Substitutions in a minibinder against 3-hydroxyacyl-[acyl-carrier-protein] dehydratase

The target was 3-hydroxyacyl-[acyl-carrier-protein] dehydratase from unclassified Armatimonadota.

Target sequence: MTQVQEALAESGPRGELNIEQIKRILPHRIPFLLIDRIIEHEFGKRTVGLKNVTANEACLNGQVLDEPTMPHSLILESIAQTGGVLLLSLPENEGKVAFLAGMDNVKLGRPVKPGDQLVCEAIALKRKGNIGRMEGRASVNGEPVVEAAFLFALSDT

Starting minibinder sequence: SRLSEEAIRIMREVAPHLGPPTRGDAEVLLDEAERAENPEEALEIMEFALEYLELIISIESKDGLLPHPETLKEKLKEAREIFEEMEREQ

Folding the sequences together gives this model.
């Protein structure tokens, strides 16, 4: 049983994963790992992750301190990493890496600030060979703050 | 090949100005464009890399995260012009 399959076997009843289980699936590490936990994981179909935005985030460094915000580019990355969990949890993708190969229909909403919790949702659409397509969104208190469609390519390293 | 090397070089000058996760994404795309053996595939990956950099620079500029966004935008404009020249020669 692979490290990924061990993490999935230890998941909660809704497919919940903690940060250590996520690290077995994703190659990203702190401070580049931008999801705190998975709260829902429907194998091959849908994954929901959470990112708590704190006052001590590395991404706030160098901003005007009066009203720091989480960059929309990093919110896109949080969604993409949620999609990465969805893709890299599949047994057929064992030993592969996923990279972003396309992004469209990007919609940006209101600023996200310290104290906000991002709920990131990735929904698998179509897969053809080593190319996977997903819809993604992030929301705070149910209000969408970023939406995008993603195209991921898989590579054997 | 000479034009593609120049476009990639310019994009590699822009990528380090992004935050680490988006910088990593950009650098992976550029690596894949250089690795591609099929010229049509290489152009597709290069075009997405350019689109990605244009998008992220625009977002981060609007978010106030880039001290000198105009220099980076000008470099991407130069890379775009080279890419368009490559398409005309193909």
């Amino acid at each position: 049983m692979t490290q990924v399959q061990e993490a999935l076997a230890e998941s909660g009843p809704r497919g919940e994963l903690n940060i250590e289980q996520i690290k077995r699936i994703l190659p990203h590490r702190i401070p580049f790992l931008l999801i705190d936990r998975i709260i829902e994981h429907e194998f091959g179909k849908r994954t929901v992750g959470l990112k708590n935005v704190t006052a001590n985030e590395a991404c706030l460094n160098g901003q005007v301190l009066d009203e720091p915000t989480m960059p929309h580019s990093l919110i896109l990355e949080s969604i993409a990493q949620t999609g990465g969990v969805l893709l890299l949890s599949l047994p057929e993708n064992e030993g592969k890496v996923a990279f972003l190969a396309g992004m469209d229909n990007v919609k940006l909403g209101r600023p996200v600030k310290p104290g906000d919790q991002l709920v990131c949702e990735a929904i698998a659409l179509k897969r053809k060979g080593n190319i996977g397509r997903m819809e993604g969104r992030a929301s705070v208190n149910g209000e969408p703050v970023v939406e995008a469609a993603f195209l991921f390519a898989l590579s054997d390293t | 090949s000479r034009l593609s090397e120049e476009a990639i070089r310019i994009m590699r000058e822009v990528a380090p100005h992004l935050g680490p996760p988006t910088r990593g994404d950009a650098e992976v795309l550029l690596d894949e464009a250089e690795r591609a053996e099929n010229p049509e595939e290489a152009l597709e990956i290069m075009e997405f890399a350019l689109e990605y950099l244009e998008l992220i620079i625009s977002i981060e500029s609007k978010d106030g995260l880039l001290p000198h966004p105009e220099t980076l935008k000008e470099k991407l404009k130069e890379a775009r012009e080279i890419f368009e020249e490559m398409e005309r020669e193909q």

All structures and binding outcomes here were predicted by computation, not measured.

1. Given E60L, the binder was predicted to bind the target worse than the starting design did. E60, in the binder's third helix, had rested against target S73 and formed a hydrogen bond with it. Leucine has no polar group to take over that bond, and it only grazed the serine, which probably explained the decline. Binder T22 and F48 also lost contacts. The starting sequence remained the working design.

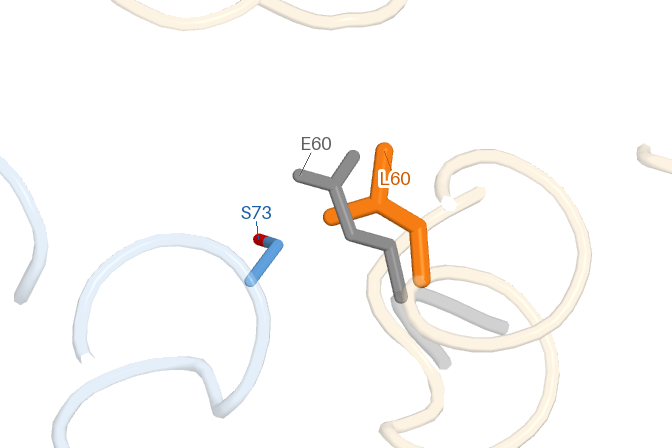
E60L beside target S73, with the old side chain in gray, the new one in orange and the target in blue. Dashes in these pictures mark polar contacts in a single prediction; the text follows the consensus of the predictions, so the two can differ.

2. With I59A, the binder was expected to grip the target far worse. I59, also in the third helix, had nestled against target H72, S73 and L108, whereas the alanine design could not be placed reliably on the target. A lone methyl group probably left too much of that space empty, suggesting that the isoleucine was an anchor. I59 was retained.

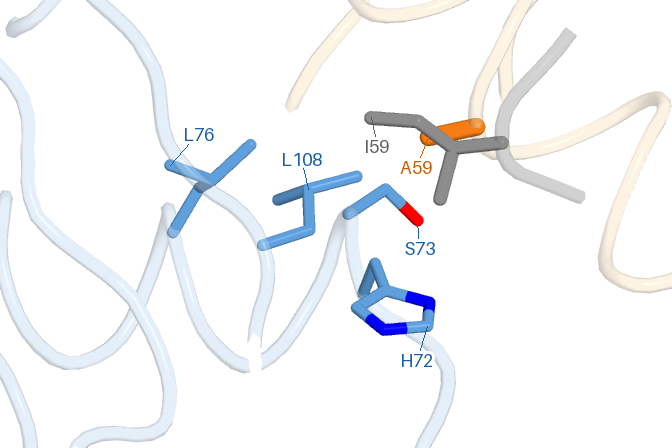
I59A among target H72, S73, L76 and L108.

3. The model suggested that E32M+F48I+L65E severely hindered recognition of the target. In the working design, E32 in the second helix had leaned on target F99, F48 in the third helix had covered target L100 through M103, and the loop residue L65 had met target Q63 and P71. No dependable bound arrangement emerged after the change. This design alone could not show which substitution was responsible, and it was dropped.

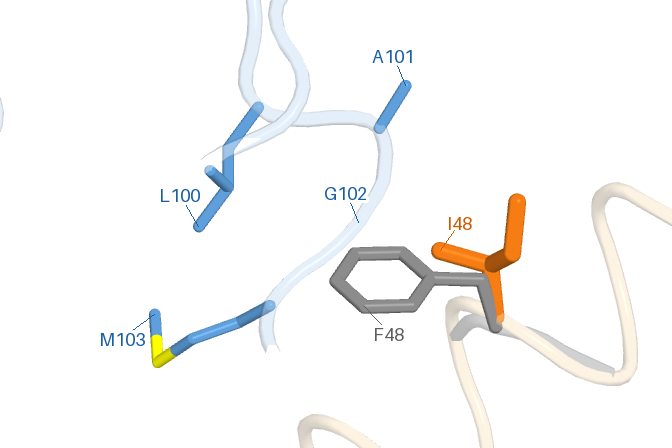
F48I near target L100, A101, G102 and M103, with the variant laid onto the working design's pose.

4. Predicted binding after E32D+R35E+D63K was greatly reduced, and the model could not settle on a complex. Binder D63, in the third helix, had made hydrogen bonds to target H72, including its backbone, and lysine replaced that short acceptor with a long, positively charged donor. This was a plausible cause, but E32D also shortened a side chain that reached target F99, and R35E reversed a charge at a position with no steady target contact. None was kept.

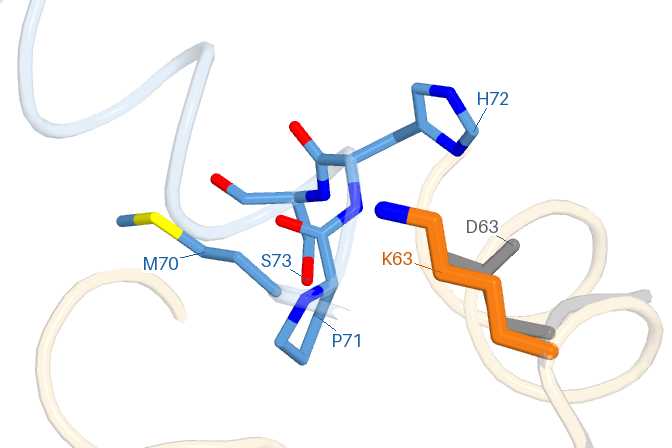
D63K near target M70, P71, H72 and S73, with the variant laid onto the working design's pose.

5. From what the model said, L65E likely diminished binding by a wide margin. Leucine had lain against target Q63 and P71, but with glutamate the binder's position became uncertain. Pressing a charged group against a proline ring probably cost hydration with little in return. This substitution was enough to account for the failure of design 3, although that did not clear the other two made there. L65 stayed.

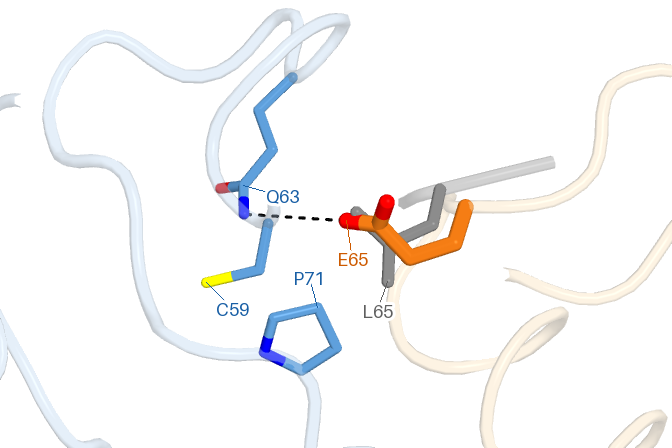
L65E beside target C59, Q63 and P71.

6. Given L55F+D63N+L65I, the binder was predicted to bind far worse, and no trustworthy complex was found. Phenylalanine added bulk where L55, in the third helix, had touched target M103. Asparagine removed the charge beside target H72, and isoleucine altered the branching of the side chain facing target Q63 and P71. Each change looked modest, but their effects could not be separated, and the working design stood.

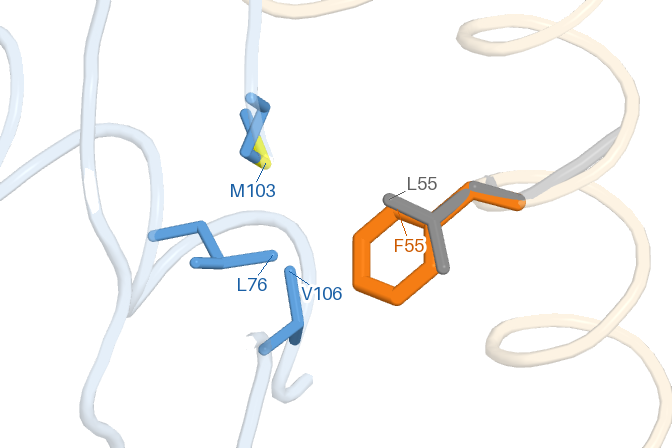
L55F near target L76, M103 and V106, with the variant laid onto the working design's pose.

7. With L65M, the binder was expected to grip the target about as well as before. Methionine lay against target Q63 and P71 just as leucine had. Set beside L65E, this suggested that the position needed a nonpolar side chain of suitable reach, though not necessarily leucine. With nothing gained, the substitution was not adopted.

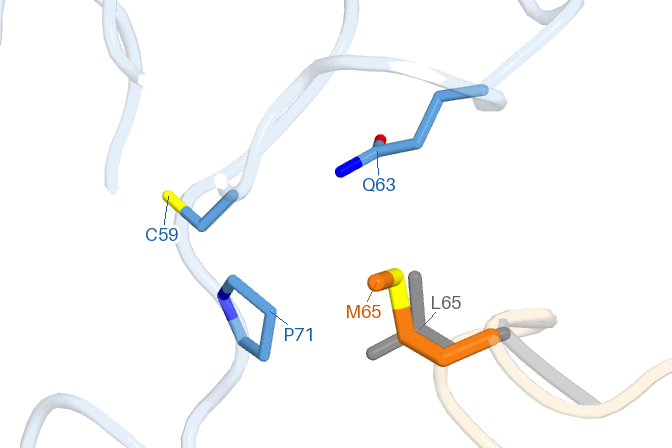
L65M beside target C59, Q63 and P71.

8. The model suggested that L29W hindered recognition of the target. L29, in the second helix, had touched only target F99. Tryptophan kept that contact, reached target L100 and A101, and formed a hydrogen bond to the L100 backbone, while binder L55 picked up target V106. However, binder P21 lost target E77, binder E32 lost F99, and binder F48 lost L100. The large ring may have made its own contacts at the expense of the surrounding fit, and L29 was retained.

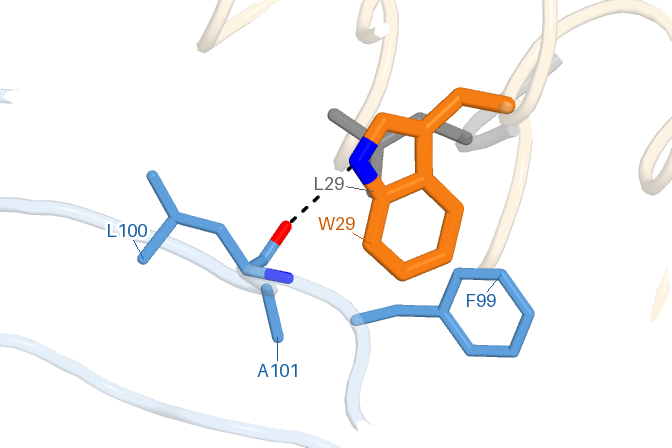
L29W against target F99, L100 and A101.

9. Predicted binding after F48M+L55W+L65T fell sharply, leaving no credible placement of the binder. The design removed the aromatic ring over target L100 through M103, introduced a much larger side chain beside M103, and put a short, polar one opposite target Q63 and P71. Any of these could have spoiled the fit, and all were discarded.

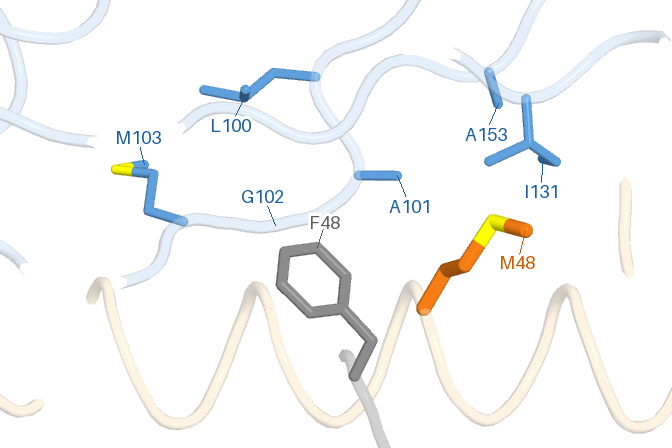
F48M near target L100 through M103, I131 and A153.

10. From what the model said, E32Q likely had little effect on binding. Glutamine rested against target F99 as glutamate had. The two side chains are close in length and shape, so the negative charge appeared to be dispensable for this contact. The working design kept E32.

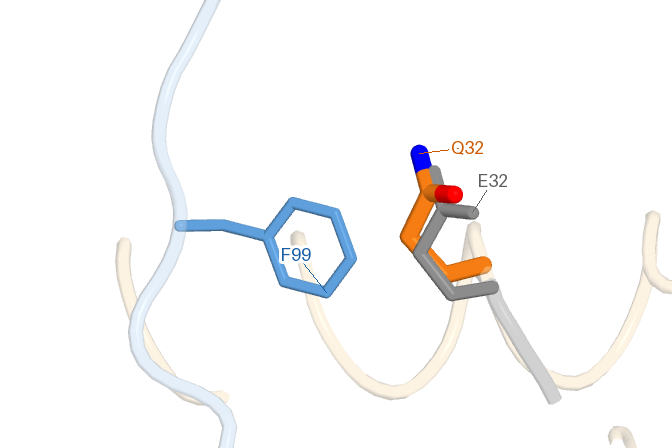
E32Q against target F99.

11. Given E32M, the binder was predicted to bind the target worse. Methionine still touched target F99, and binder L55 gained target V106, but binder T22 lost target S73 and binder F48 lost target L100 and G102. The local contact did not explain the decline. Since glutamine had been tolerated, a polar tip may have suited this position better than a wholly nonpolar side chain. The substitution was set aside.

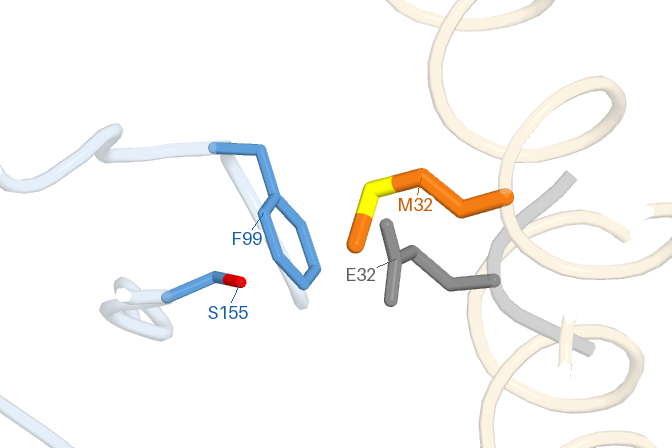
E32M near target F99 and S155.

12. With P21V, the binder was expected to grip the target better. Valine, early in the second helix, touched the same target residues as proline had: F32, L34, L74 and E77. Binder P20 gained target L60, while binder T22 and V28 lost their contacts with target S73 and F99, respectively. These shifts did not clearly explain the gain, though a branched side chain and a less constrained backbone may have fitted this largely hydrophobic patch more comfortably. This became the working design.

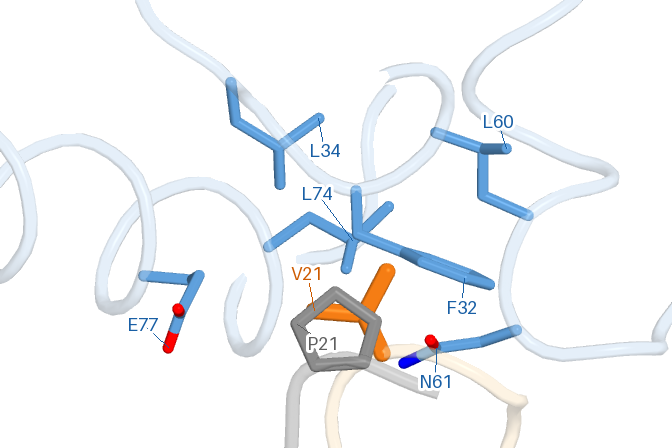
P21V among target F32, L34, L60, N61, L74 and E77.

13. The model suggested that F48W enhanced recognition of the target. In the working design, phenylalanine had covered target L100, A101 and G102. Tryptophan kept A101 and traded the others for target I131 and A153. Binder V28 regained target F99, and binder P20 let go of target L60. The broader ring probably spanned nonpolar surface beyond the reach of phenylalanine, so tryptophan seemed to have room here that it had lacked at binder position 29. F48W was carried forward with P21V.

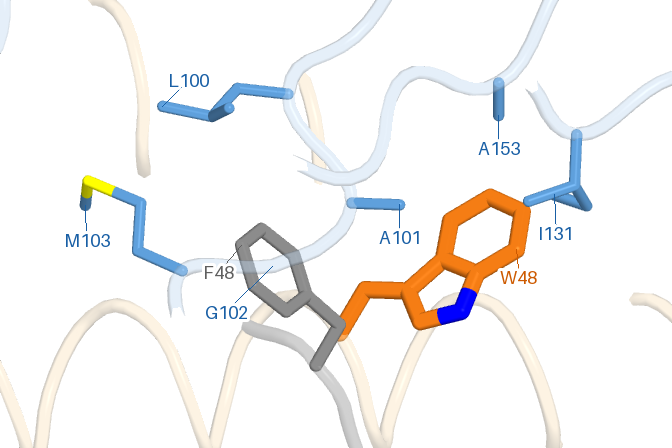
F48W near target L100 through M103, I131 and A153.

14. Predicted binding after G19L+I45F+I57V was improved. Binder G19, in a loop, had only brushed target L60 and N61, whereas leucine settled against target P71 and L74. In the third helix, I45 had made no steady target contact, but phenylalanine reached target F99. Position 57 made none before or after. Binder P20 lost target F32, W48 lost target I131, and E60 lost a hydrogen bond to target N61. The new hydrophobic contacts plausibly outweighed these losses, although no single substitution could be credited. All three entered the working design.

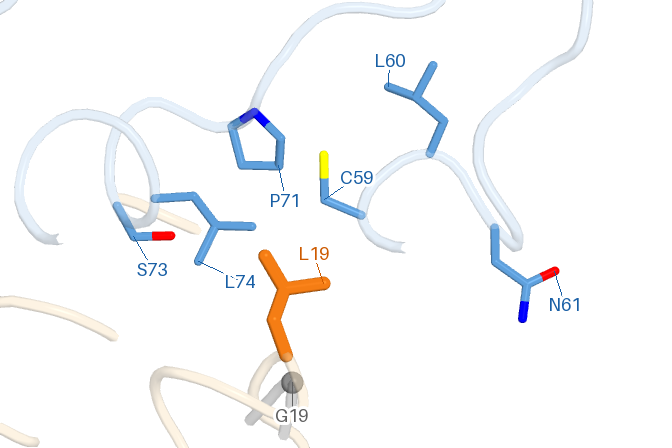
G19L near target C59, L60, N61, P71, S73 and L74.

15. From what the model said, D63E likely left binding about the same. Glutamate lay against target H72 and preserved the hydrogen bonds to it, including the one to its backbone, while binder T22 regained target S73. The site apparently accommodated an acidic side chain of either length. The working design kept D63.

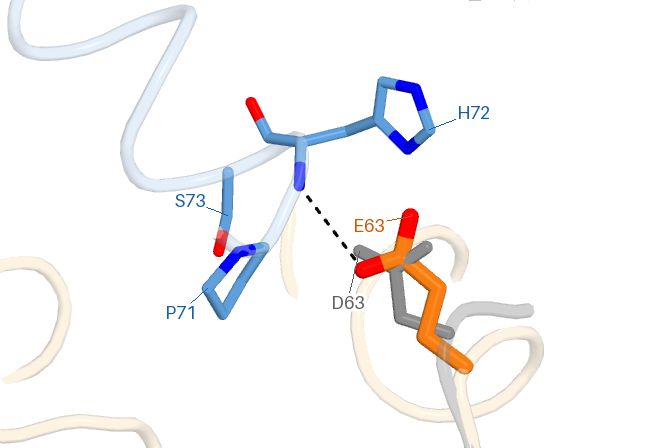
D63E beside target P71, H72 and S73.

The best design was design 14, which carried G19L+P21V+I45F+F48W+I57V. It was predicted to bind far better than the starting design, and its interface was modelled with confidence.

Final minibinder sequence: SRLSEEAIRIMREVAPHLLPVTRGDAEVLLDEAERAENPEEALEFMEWALEYLELIVSIESKDGLLPHPETLKEKLKEAREIFEEMEREQ

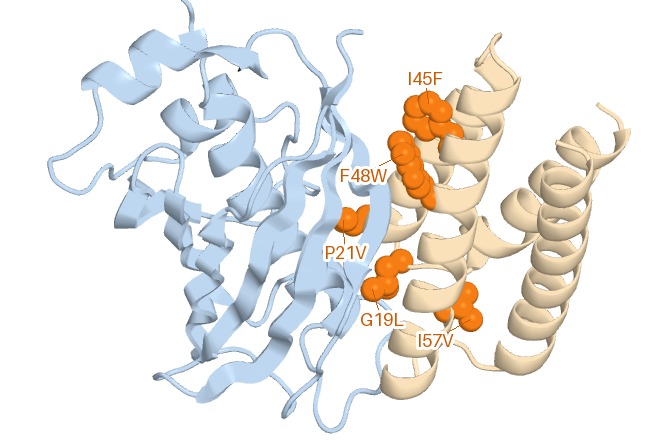
The final complex, with the target in pale blue, the binder in pale orange and the side chains that differ from the start as orange spheres.

Overall, the predictions favored a largely hydrophobic interface with a small polar center at target H72 and S73. There, the binder did best with a substantial nonpolar side chain at position 59, which also reached target L108, a hydrogen-bonding glutamate at 60, and either acidic residue at 63. Nearby, leucine or methionine at binder position 65 suited target Q63 and P71.

On the hydrophobic patches, the predictions favored valine at binder position 21, against target F32, L34 and L74, and tryptophan at 48, against target A101 and A153. Leucine at 19, facing target P71 and L74, and phenylalanine at 45, facing target F99, were supported only as part of a group. Binder V28, L29 and E32 also surrounded F99, with glutamine an acceptable alternative at 32, while binder Y52 and L55 covered target M103. Binder D25 remained near the like-charged target E77, a possible weakness that went untested.

The predictions argued most strongly against shrinking binder I59 to alanine or placing an acid at 65. They also disfavored leucine at 60, methionine at 32 and tryptophan at 29. Added bulk or hydrophobicity appeared to help only where the target offered a matching surface and the rest of the interface could stay seated.